Recognition of a WG repeat-containing protein by a nanobody

A tryptophan on a loop was the most distinctive residue of this site, offering a binder both a broad aromatic face and a hydrogen-bond donor. It belonged to a WG repeat-containing protein from Bacteroidota, whose surface also presented a phenylalanine and a glutamate on strands, among loops bearing glycines and other small residues. The binder was a nanobody.

The target sequence was: MRVDFKDYIIELCNDSGYALDSTDNSVNYQFQYFDGLELEDRVIPTSKHSISVSKNGTEISSAIIAEIGGATTIHDNSFLIKNDSIFICYCNRVYSLSFPFLLKNWSKELDWATCFEVYAFEDDLIVHGETQITRVDEKGNIKWQFDGRDIFVAPDGHSTFSIANQEIIVSDWEGYYYRLNGEGKLIEEWKDKQ

The starting nanobody was: DVQLVESGGGLVQAGGSLRLSCAASGFTFRSYTMYWGRQAPGKGREWVSGILPIGGSAAYASSVKGRFTISRDNAKNTLYLQMNNLKPEDTALYYCVKRDFYFDSDSGTIILIEYWGQGTQVTVSS

Predicted complex (target, then binder):
Amino acid sequence: MRVDFKDYIIELCNDSGYALDSTDNSVNYQFQYFDGLELEDRVIPTSKHSISVSKNGTEISSAIIAEIGGATTIHDNSFLIKNDSIFICYCNRVYSLSFPFLLKNWSKELDWATCFEVYAFEDDLIVHGETQITRVDEKGNIKWQFDGRDIFVAPDGHSTFSIANQEIIVSDWEGYYYRLNGEGKLIEEWKDKQ
Amino acid sequence: DVQLVESGGGLVQAGGSLRLSCAASGFTFRSYTMYWGRQAPGKGREWVSGILPIGGSAAYASSVKGRFTISRDNAKNTLYLQMNNLKPEDTALYYCVKRDFYFDSDSGTIILIEYWGQGTQVTVSS
Repeated sequence: MRVDFKDYIIELCNDSGYALDSTDNSVNYQFQYFDGLELEDRVIPTSKHSISVSKNGTEISSAIIAEIGGATTIHDNSFLIKNDSIFICYCNRVYSLSFPFLLKNWSKELDWATCFEVYAFEDDLIVHGETQITRVDEKGNIKWQFDGRDIFVAPDGHSTFSIANQEIIVSDWEGYYYRLNGEGKLIEEWKDKQ
Repeated sequence: DVQLVESGGGLVQAGGSLRLSCAASGFTFRSYTMYWGRQAPGKGREWVSGILPIGGSAAYASSVKGRFTISRDNAKNTLYLQMNNLKPEDTALYYCVKRDFYFDSDSGTIILIEYWGQGTQVTVSS
């Protein structure tokens, strides 16, 4: 996936062939992050995603992130560039890296199972996870988390997450809908009648 | 190919116990979050419990919390569910689950791809 941001080109890719403990890789990254792994156990990552940042055809920085658990797909809302940071959903974690240099600021488990999407929300972030909706500040401090009755994905594949008018509407697998305010308080709950 | 084979179901009296097993193959079991789900007669599938790959951190639906215990043996590629204090409302087909997520660029939505086995029947008599 290629993203244009100001004068930067950002490339996000799956690199399933990259070996974390090898010098024989065909591609080398400036940084390697794997905060949820125990390399001594020879764990096989479920996801290996690379990120590179370039400007005017010159690479500024690159990183590879490896984790286990529920795999996050690379897409437009799986990452967010805000201020001087890039926030990346990666399995059950979100990584905050400095932008454009990709130095790790923090990583946090922001869903028990899988983080799907990250959005800007006022001065903070909202993370759409498999089991939780999380509001977190840019320093990684969780303000609140909300749990539904089931996972926040629909069986028919309709959209289950939106932010509008500083409110969050999310639905779960059983067809329950939740409207949350910015404080994470449940304002309204209903069930899809169909 | 992902294969999940559940066993250990049966008929049990209310207040009784059962232990379910799930033999997994065709993927790197120890690297995936694994789940138990169930489907009662005339109802949709519901989530029961999940367990992270490492560290044994587990989550439970409120209806089973304190009564059910999920566990895994990564050396045997086997997932377990210990069910205690069973109630008639626990009667269901129980299945273990591997989940993959896919982003559909056409719809702009997250698509769940679930792999599950045939299931094992649990029937709790009153």

All structures and effects on binding described here were computed, and are plausible estimates rather than measurements. Residues are numbered sequentially along each chain, without an antibody numbering scheme. Each step made one or two substitutions in the template, the best design up to that point.

The first step was Y32N in CDR1, where the tyrosine rested against target T46. Due to this substitution, the predicted interaction was undermined. The asparagine found no lasting partner, and binder S31 lost its backbone hydrogen bond with target G69. The ring had probably both covered T46 and steadied the adjoining backbone.

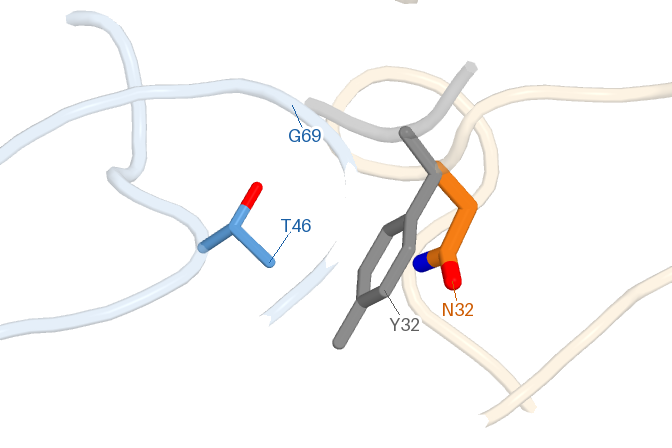
Y32N is shown near target T46 and G69, with the old side chain gray, the new one orange and target residues blue. Each close-up shows one of several predicted models, with close polar atoms joined by dashes; only those that persist from model to model count as bonds in the text.

I111L altered a CDR3 isoleucine that lay against target G157. With leucine swapped in, the nanobody was predicted to bind much like the template, which was retained. Leucine met the same glycine, suggesting that this contact was indifferent to where the side chain branched.

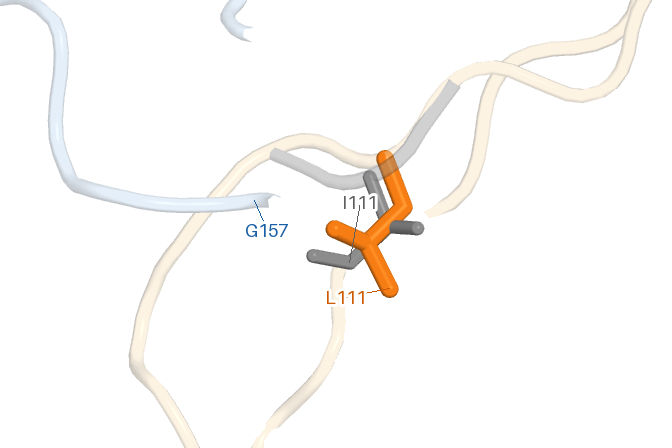
I111L is shown beside target G157.

F103W enlarged a CDR3 ring that touched target T73 and H75. The modelled complex stayed about as stable as before, and the template was unchanged. Tryptophan kept the contact with H75, while its backbone formed a hydrogen bond to T73. There appeared to be room for a larger ring, but little reward for it.

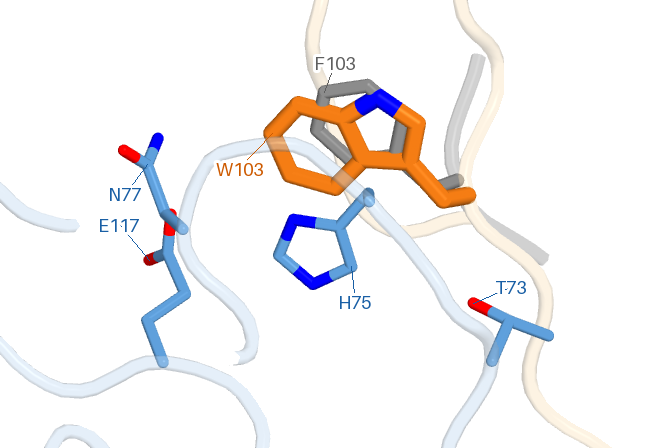
F103W is shown among target T73, H75, N77 and E117.

P53A and L112E came together. The CDR2 proline sat against target I68 and G69, and the CDR3 leucine against target W173. With both replaced, expected affinity fell sharply, and the nanobody could not be placed reliably on the target. Losing the rigid proline or setting a charge against an aromatic surface could each have been costly, but their effects were not separated.

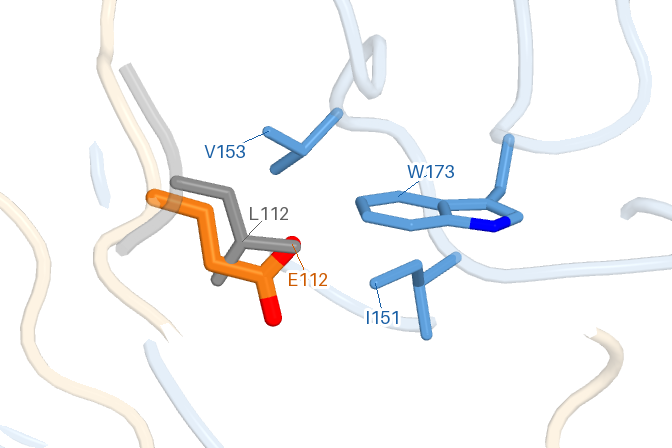
L112E is shown with target I151, V153 and W173.

S57F and R99W replaced two polar residues with aromatic ones. S57 in CDR2 was hydrogen-bonded to target W112, the loop tryptophan, while R99 in CDR3 formed a salt bridge with target E130 and leaned on target I151. This variant was predicted to bind far worse, and no trustworthy arrangement of the complex emerged. Neither new side chain could reproduce its predecessor's polar interaction, which may explain the loss.

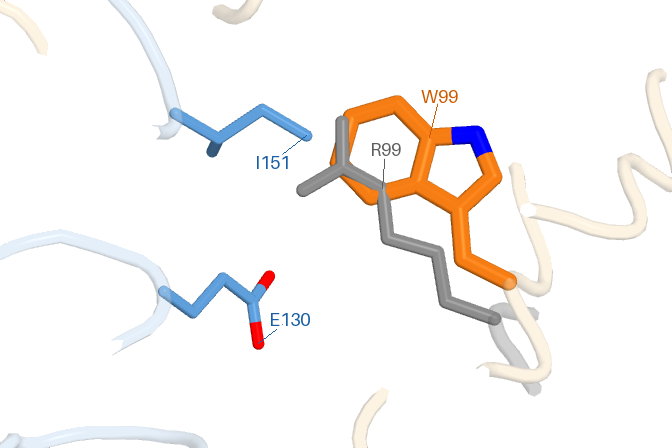
R99W is shown with target E130 and I151.

A58L lengthened a CDR2 alanine that only grazed target W112. Were the binder to take on this leucine, the predicted result would be a loss of binding strength. The new side chain made no more than the same glancing contact, so the contacts did not explain the decline.

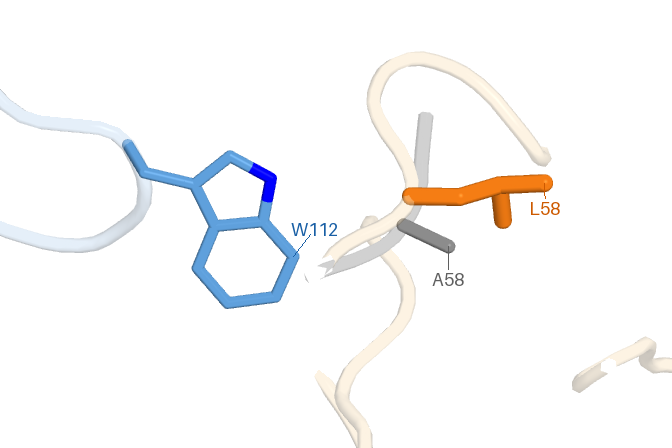
A58L is shown beside target W112.

A58S changed that peripheral alanine together with F101L in CDR3, where the phenylalanine nestled against target F116, E130 and V153. Due to the pair, the computed interaction was severely undermined, leaving the binding geometry uncertain. Leucine is hydrophobic but lacks a flat aromatic face, which may have mattered here, although the serine could also have contributed.

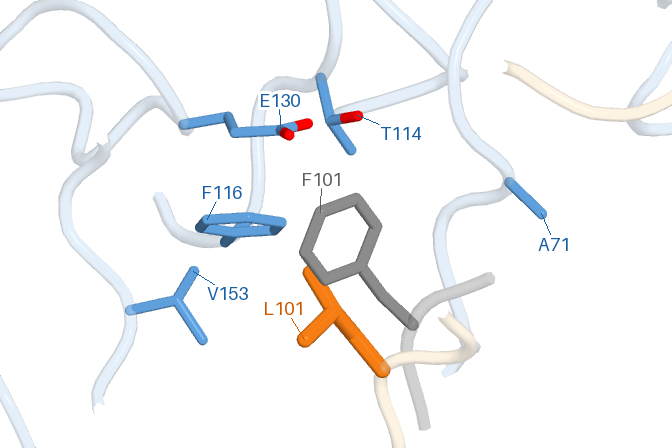
F101L is shown among target A71, T114, F116, E130 and V153.

A58Y and F101V revisited the alanine near target W112 and the ring against target F116, E130 and V153. With these swapped in, the nanobody ended up a much weaker predicted binder, with no dependable placement on the target. Valine was probably too short to span the ring's three partners, and bulk at position 58 had already been unfavorable. The starting design remained the template.

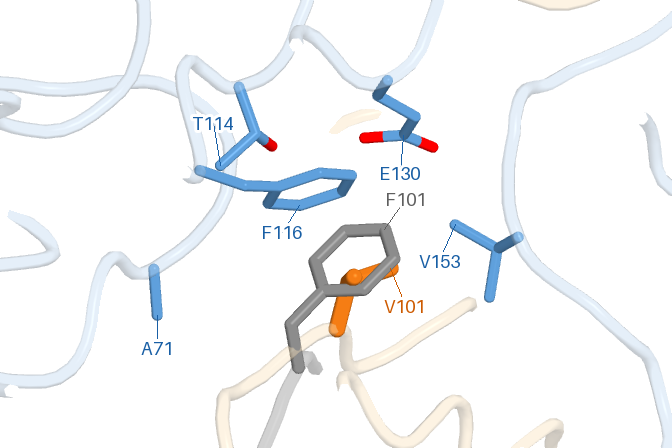
F101V is shown among target A71, T114, F116, E130 and V153.

S107G and L112P both fell in CDR3. The serine had no persistent contact with the target, and the leucine touched target W173. Owing to these substitutions, the modelled complex strengthened, and the variant became the template. Proline retained W173 and also reached target V153, A154 and P155, while glycine brushed target H75, D76 and N77. Elsewhere, binder T33 gained hydrogen bonds to target G69 and binder F103 met target T72, although binder T109 lost its hydrogen bond to target G157 and its contacts with H158 and S159. Glycine widens the range of backbone conformations and proline narrows it, so together they may have reseated the loop.

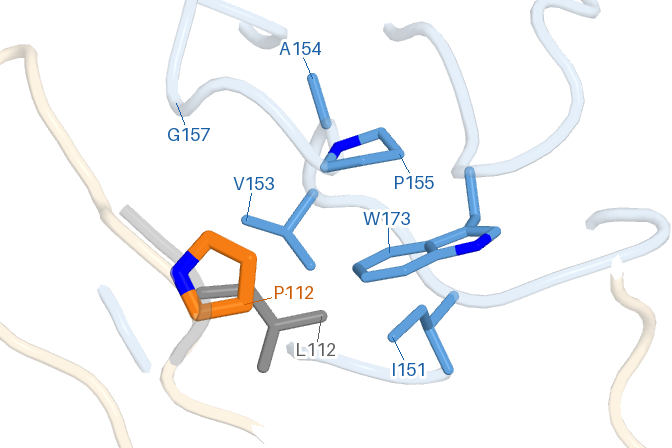
L112P is shown with target I151, V153, A154, P155, G157 and W173.

T33N replaced a CDR1 threonine that now lay against target G69 and W112 and was hydrogen-bonded to the G69 backbone. With this substitution, expected affinity increased, and it was carried forward. The asparagine rested on G69 but kept neither the hydrogen bonds nor the tryptophan contact, so the contacts offered no explanation for the gain.

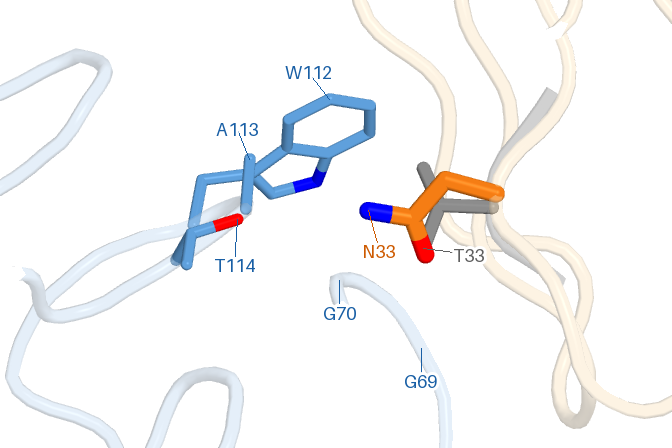
T33N is shown near target G69, G70, W112, A113 and T114.

Y35F was combined with F101L. The CDR1 tyrosine skimmed target W112, A113 and E130, while F101 still pressed against target F116, E130 and V153. The variant bound far worse in the prediction. Leucine reached the same three partners, and F35 lightly touched E130. However, binder F103 lost target T72 and F116, and binder S105 lost a backbone hydrogen bond with target D76, though binder T109 regained its bond to target G157. The ring at 101 may have supported the rest of CDR3, but a cost from the missing tyrosine hydroxyl could not be excluded.

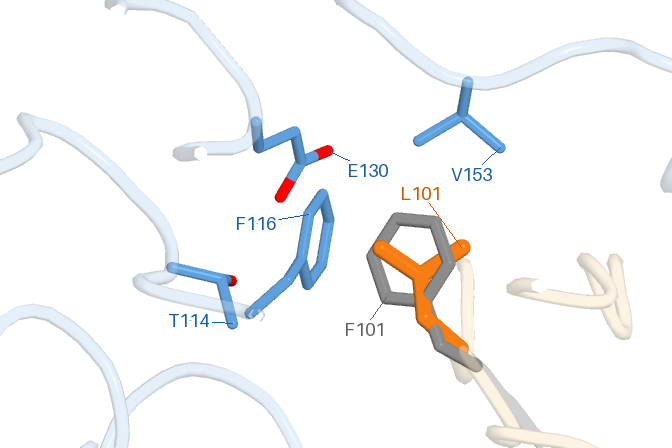
F101L is shown with target T114, F116, E130 and V153.

Y35R put a positive charge in place of the same tyrosine, at the fringe of target W112, A113 and E130. Were the binder to adopt it, the computed result would be weaker binding. Yet the arginine formed a salt bridge with E130, binder Y32 gained contact with target G70, and binder N33 made a backbone hydrogen bond with target G69. Since binder R99 already paired with that glutamate, a second arginine perhaps gained too little to repay the cost of shedding its water.

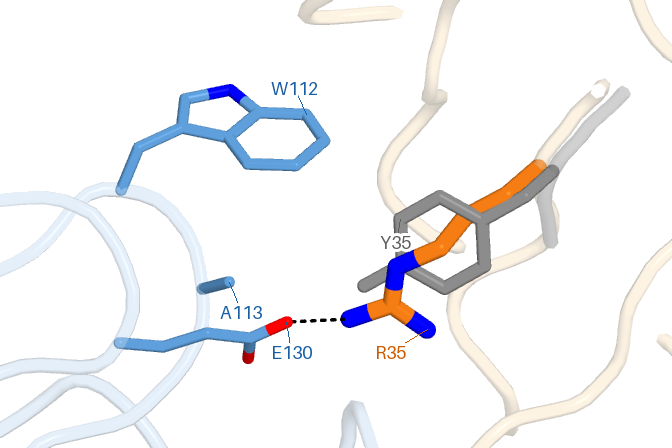
Y35R is shown with target W112, A113 and E130.

Y32Q and A58D changed the tyrosine on target T46 and the alanine at the edge of target W112. Due to these substitutions, the predicted interaction was greatly undermined. Glutamine scarcely reached T46 and aspartate remained marginal to W112, although binder Y35 gained contact with W112 and a hydrogen bond to target E130. Both substituted positions had been sensitive when changed alone, so either could have been responsible.

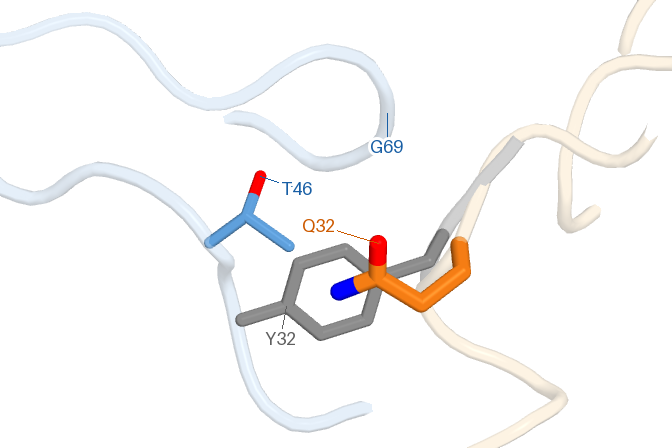
Y32Q is shown near target T46 and G69.

I54T came with T109P. The CDR2 isoleucine lay against target V43 and I68, whereas the CDR3 threonine had only a faint contact with target G157. With both swapped in, the nanobody ended up a stronger predicted binder and became the template. T54 barely reached I68, but P109 settled against target H158 and S159. The new packing and a stiffer loop offered a plausible explanation, although neither substitution was tried alone.

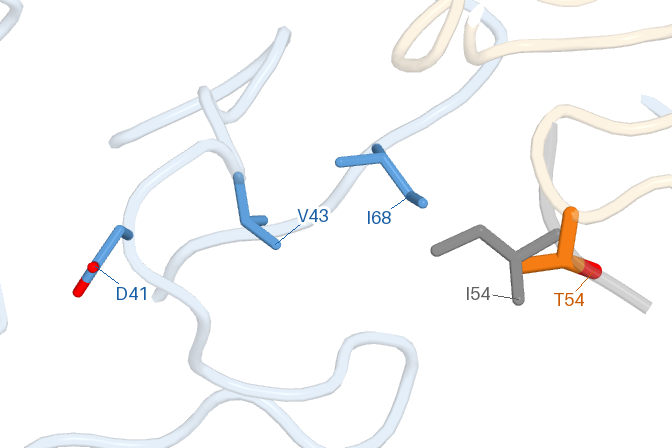
I54T is shown with target D41, V43 and I68.

Y32H and L52R altered the tyrosine on target T46 and a CDR2 leucine on target W112. The modelled complex held about as well as before, and the template was kept. Histidine preserved the T46 contact, consistent with a preference for a ring there. Arginine lay against target N92 and W112, forming hydrogen bonds to the former and to the backbone of the latter. Binder N33 also bonded to the backbone of target A113, and binder Y35 met W112. These additions brought no net benefit, though opposing effects of the two substitutions may have cancelled.

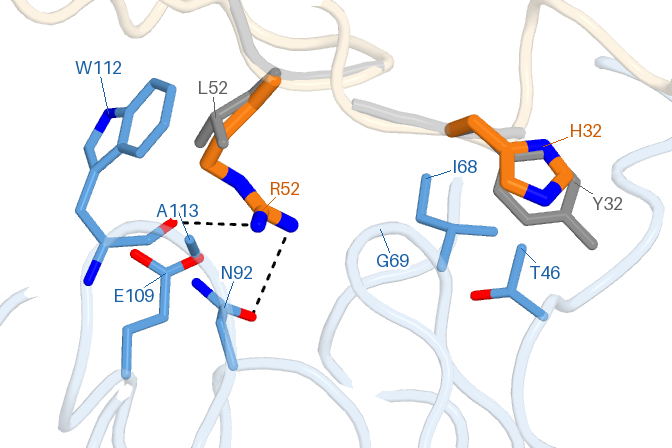
L52R and Y32H are shown with target T46, I68, G69, N92, E109, W112 and A113.

F103N and P112Y replaced the ring against target T72, H75 and F116 and the proline against target P155 and W173. With this pair, expected affinity dropped steeply. Asparagine kept H75 and made a backbone hydrogen bond to target T73, while tyrosine touched only W173. Binder S105 and G107 lost their hydrogen bonds to target D76 and N77, and new contacts from binder Y35 and W47 did not compensate. A poorer fit along much of CDR3 was the likely cause.

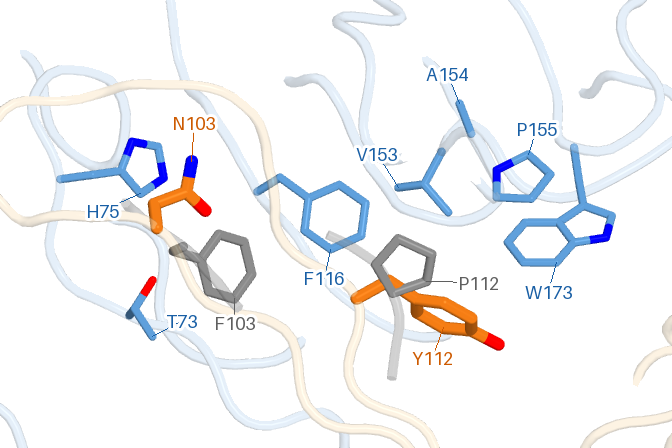
P112Y and F103N are shown with target T73, H75, F116, V153, A154, P155 and W173.

F103Y added a hydroxyl to the ring lying on target T72, H75 and F116. The variant was predicted to bind about equally well and was not adopted. Tyrosine kept all three partners, added target T73 and formed a hydrogen bond to the backbone of target A71. That bond probably only replaced one with water. As with tryptophan earlier, retaining an aromatic ring seemed sufficient.

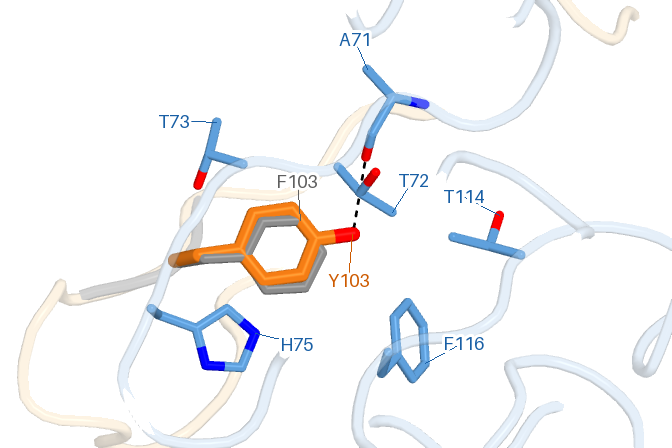
F103Y is shown among target A71, T72, T73, H75, T114 and F116.

F101I and G107E changed the ring against target F116, E130 and V153 and the glycine whose backbone bonded to target N77. Were the binder to take on both, the predicted result would be a large loss of binding strength. Isoleucine kept the ring's partners, but glutamate made no stable contact. Binder S31 lost its bond with target G69, and binder R99 and F103 parted from target I151 and T72 respectively, despite gains at target T73 and E130. A branched side chain may have fitted poorly at 101, and glutamate may have restricted the loop or been repelled by target D76.

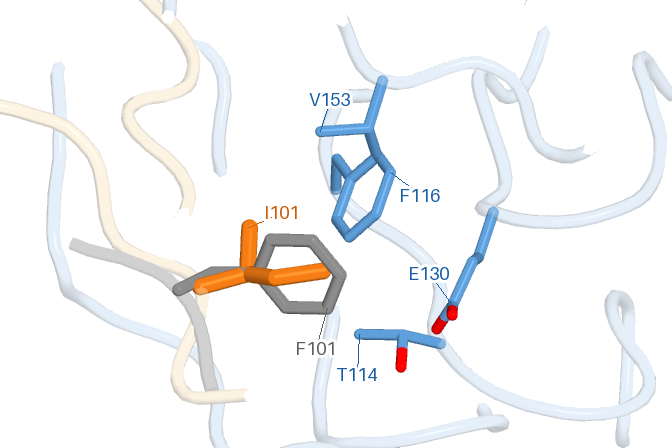
F101I is shown with target T114, F116, E130 and V153.

The best design carried T33N, I54T, S107G, T109P and L112P. It was predicted to bind far better than the starting nanobody, and its interface was modelled with confidence.

Its sequence was: DVQLVESGGGLVQAGGSLRLSCAASGFTFRSYNMYWGRQAPGKGREWVSGILPTGGSAAYASSVKGRFTISRDNAKNTLYLQMNNLKPEDTALYYCVKRDFYFDSDGGPIIPIEYWGQGTQVTVSS

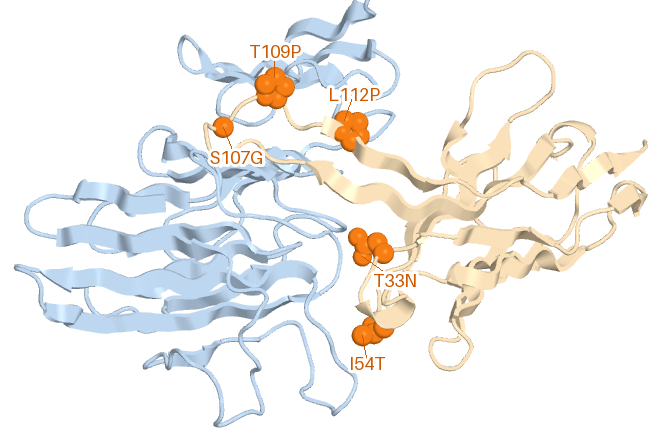
The whole final complex is shown with the target pale blue, the binder pale orange and side chains that differ from the start as orange spheres.

Against this target, the predictions favored aromatic contacts held in a well-shaped CDR3. Phenylalanine suited binder position 101, against target F116, E130 and V153. Every variant with an aliphatic residue there fared much worse, though each carried a second substitution. Binder position 103 accepted phenylalanine, tyrosine or tryptophan beside target H75, and position 32 appeared to need a ring against target T46. The favored CDR3 had glycine at 107 near target N77, proline at 109 against target H158 and S159, and proline at 112 against target P155 and W173, all introduced in paired steps.

Around these contacts, the favored binder had asparagine at 33 and accommodated threonine at 54. It kept R99 paired with target E130, P53 against target I68 and G69, and L52, S57 and A59 around target W112. The predictions disfavored enlarging binder A58, placing arginine at 35, or exchanging the rings at 32 and 103 for amides. They also disfavored the pairs that put glutamate at 107 or 112, or aromatic residues at 57 and 99. An added hydrogen bond or salt bridge was not enough by itself to improve predicted binding.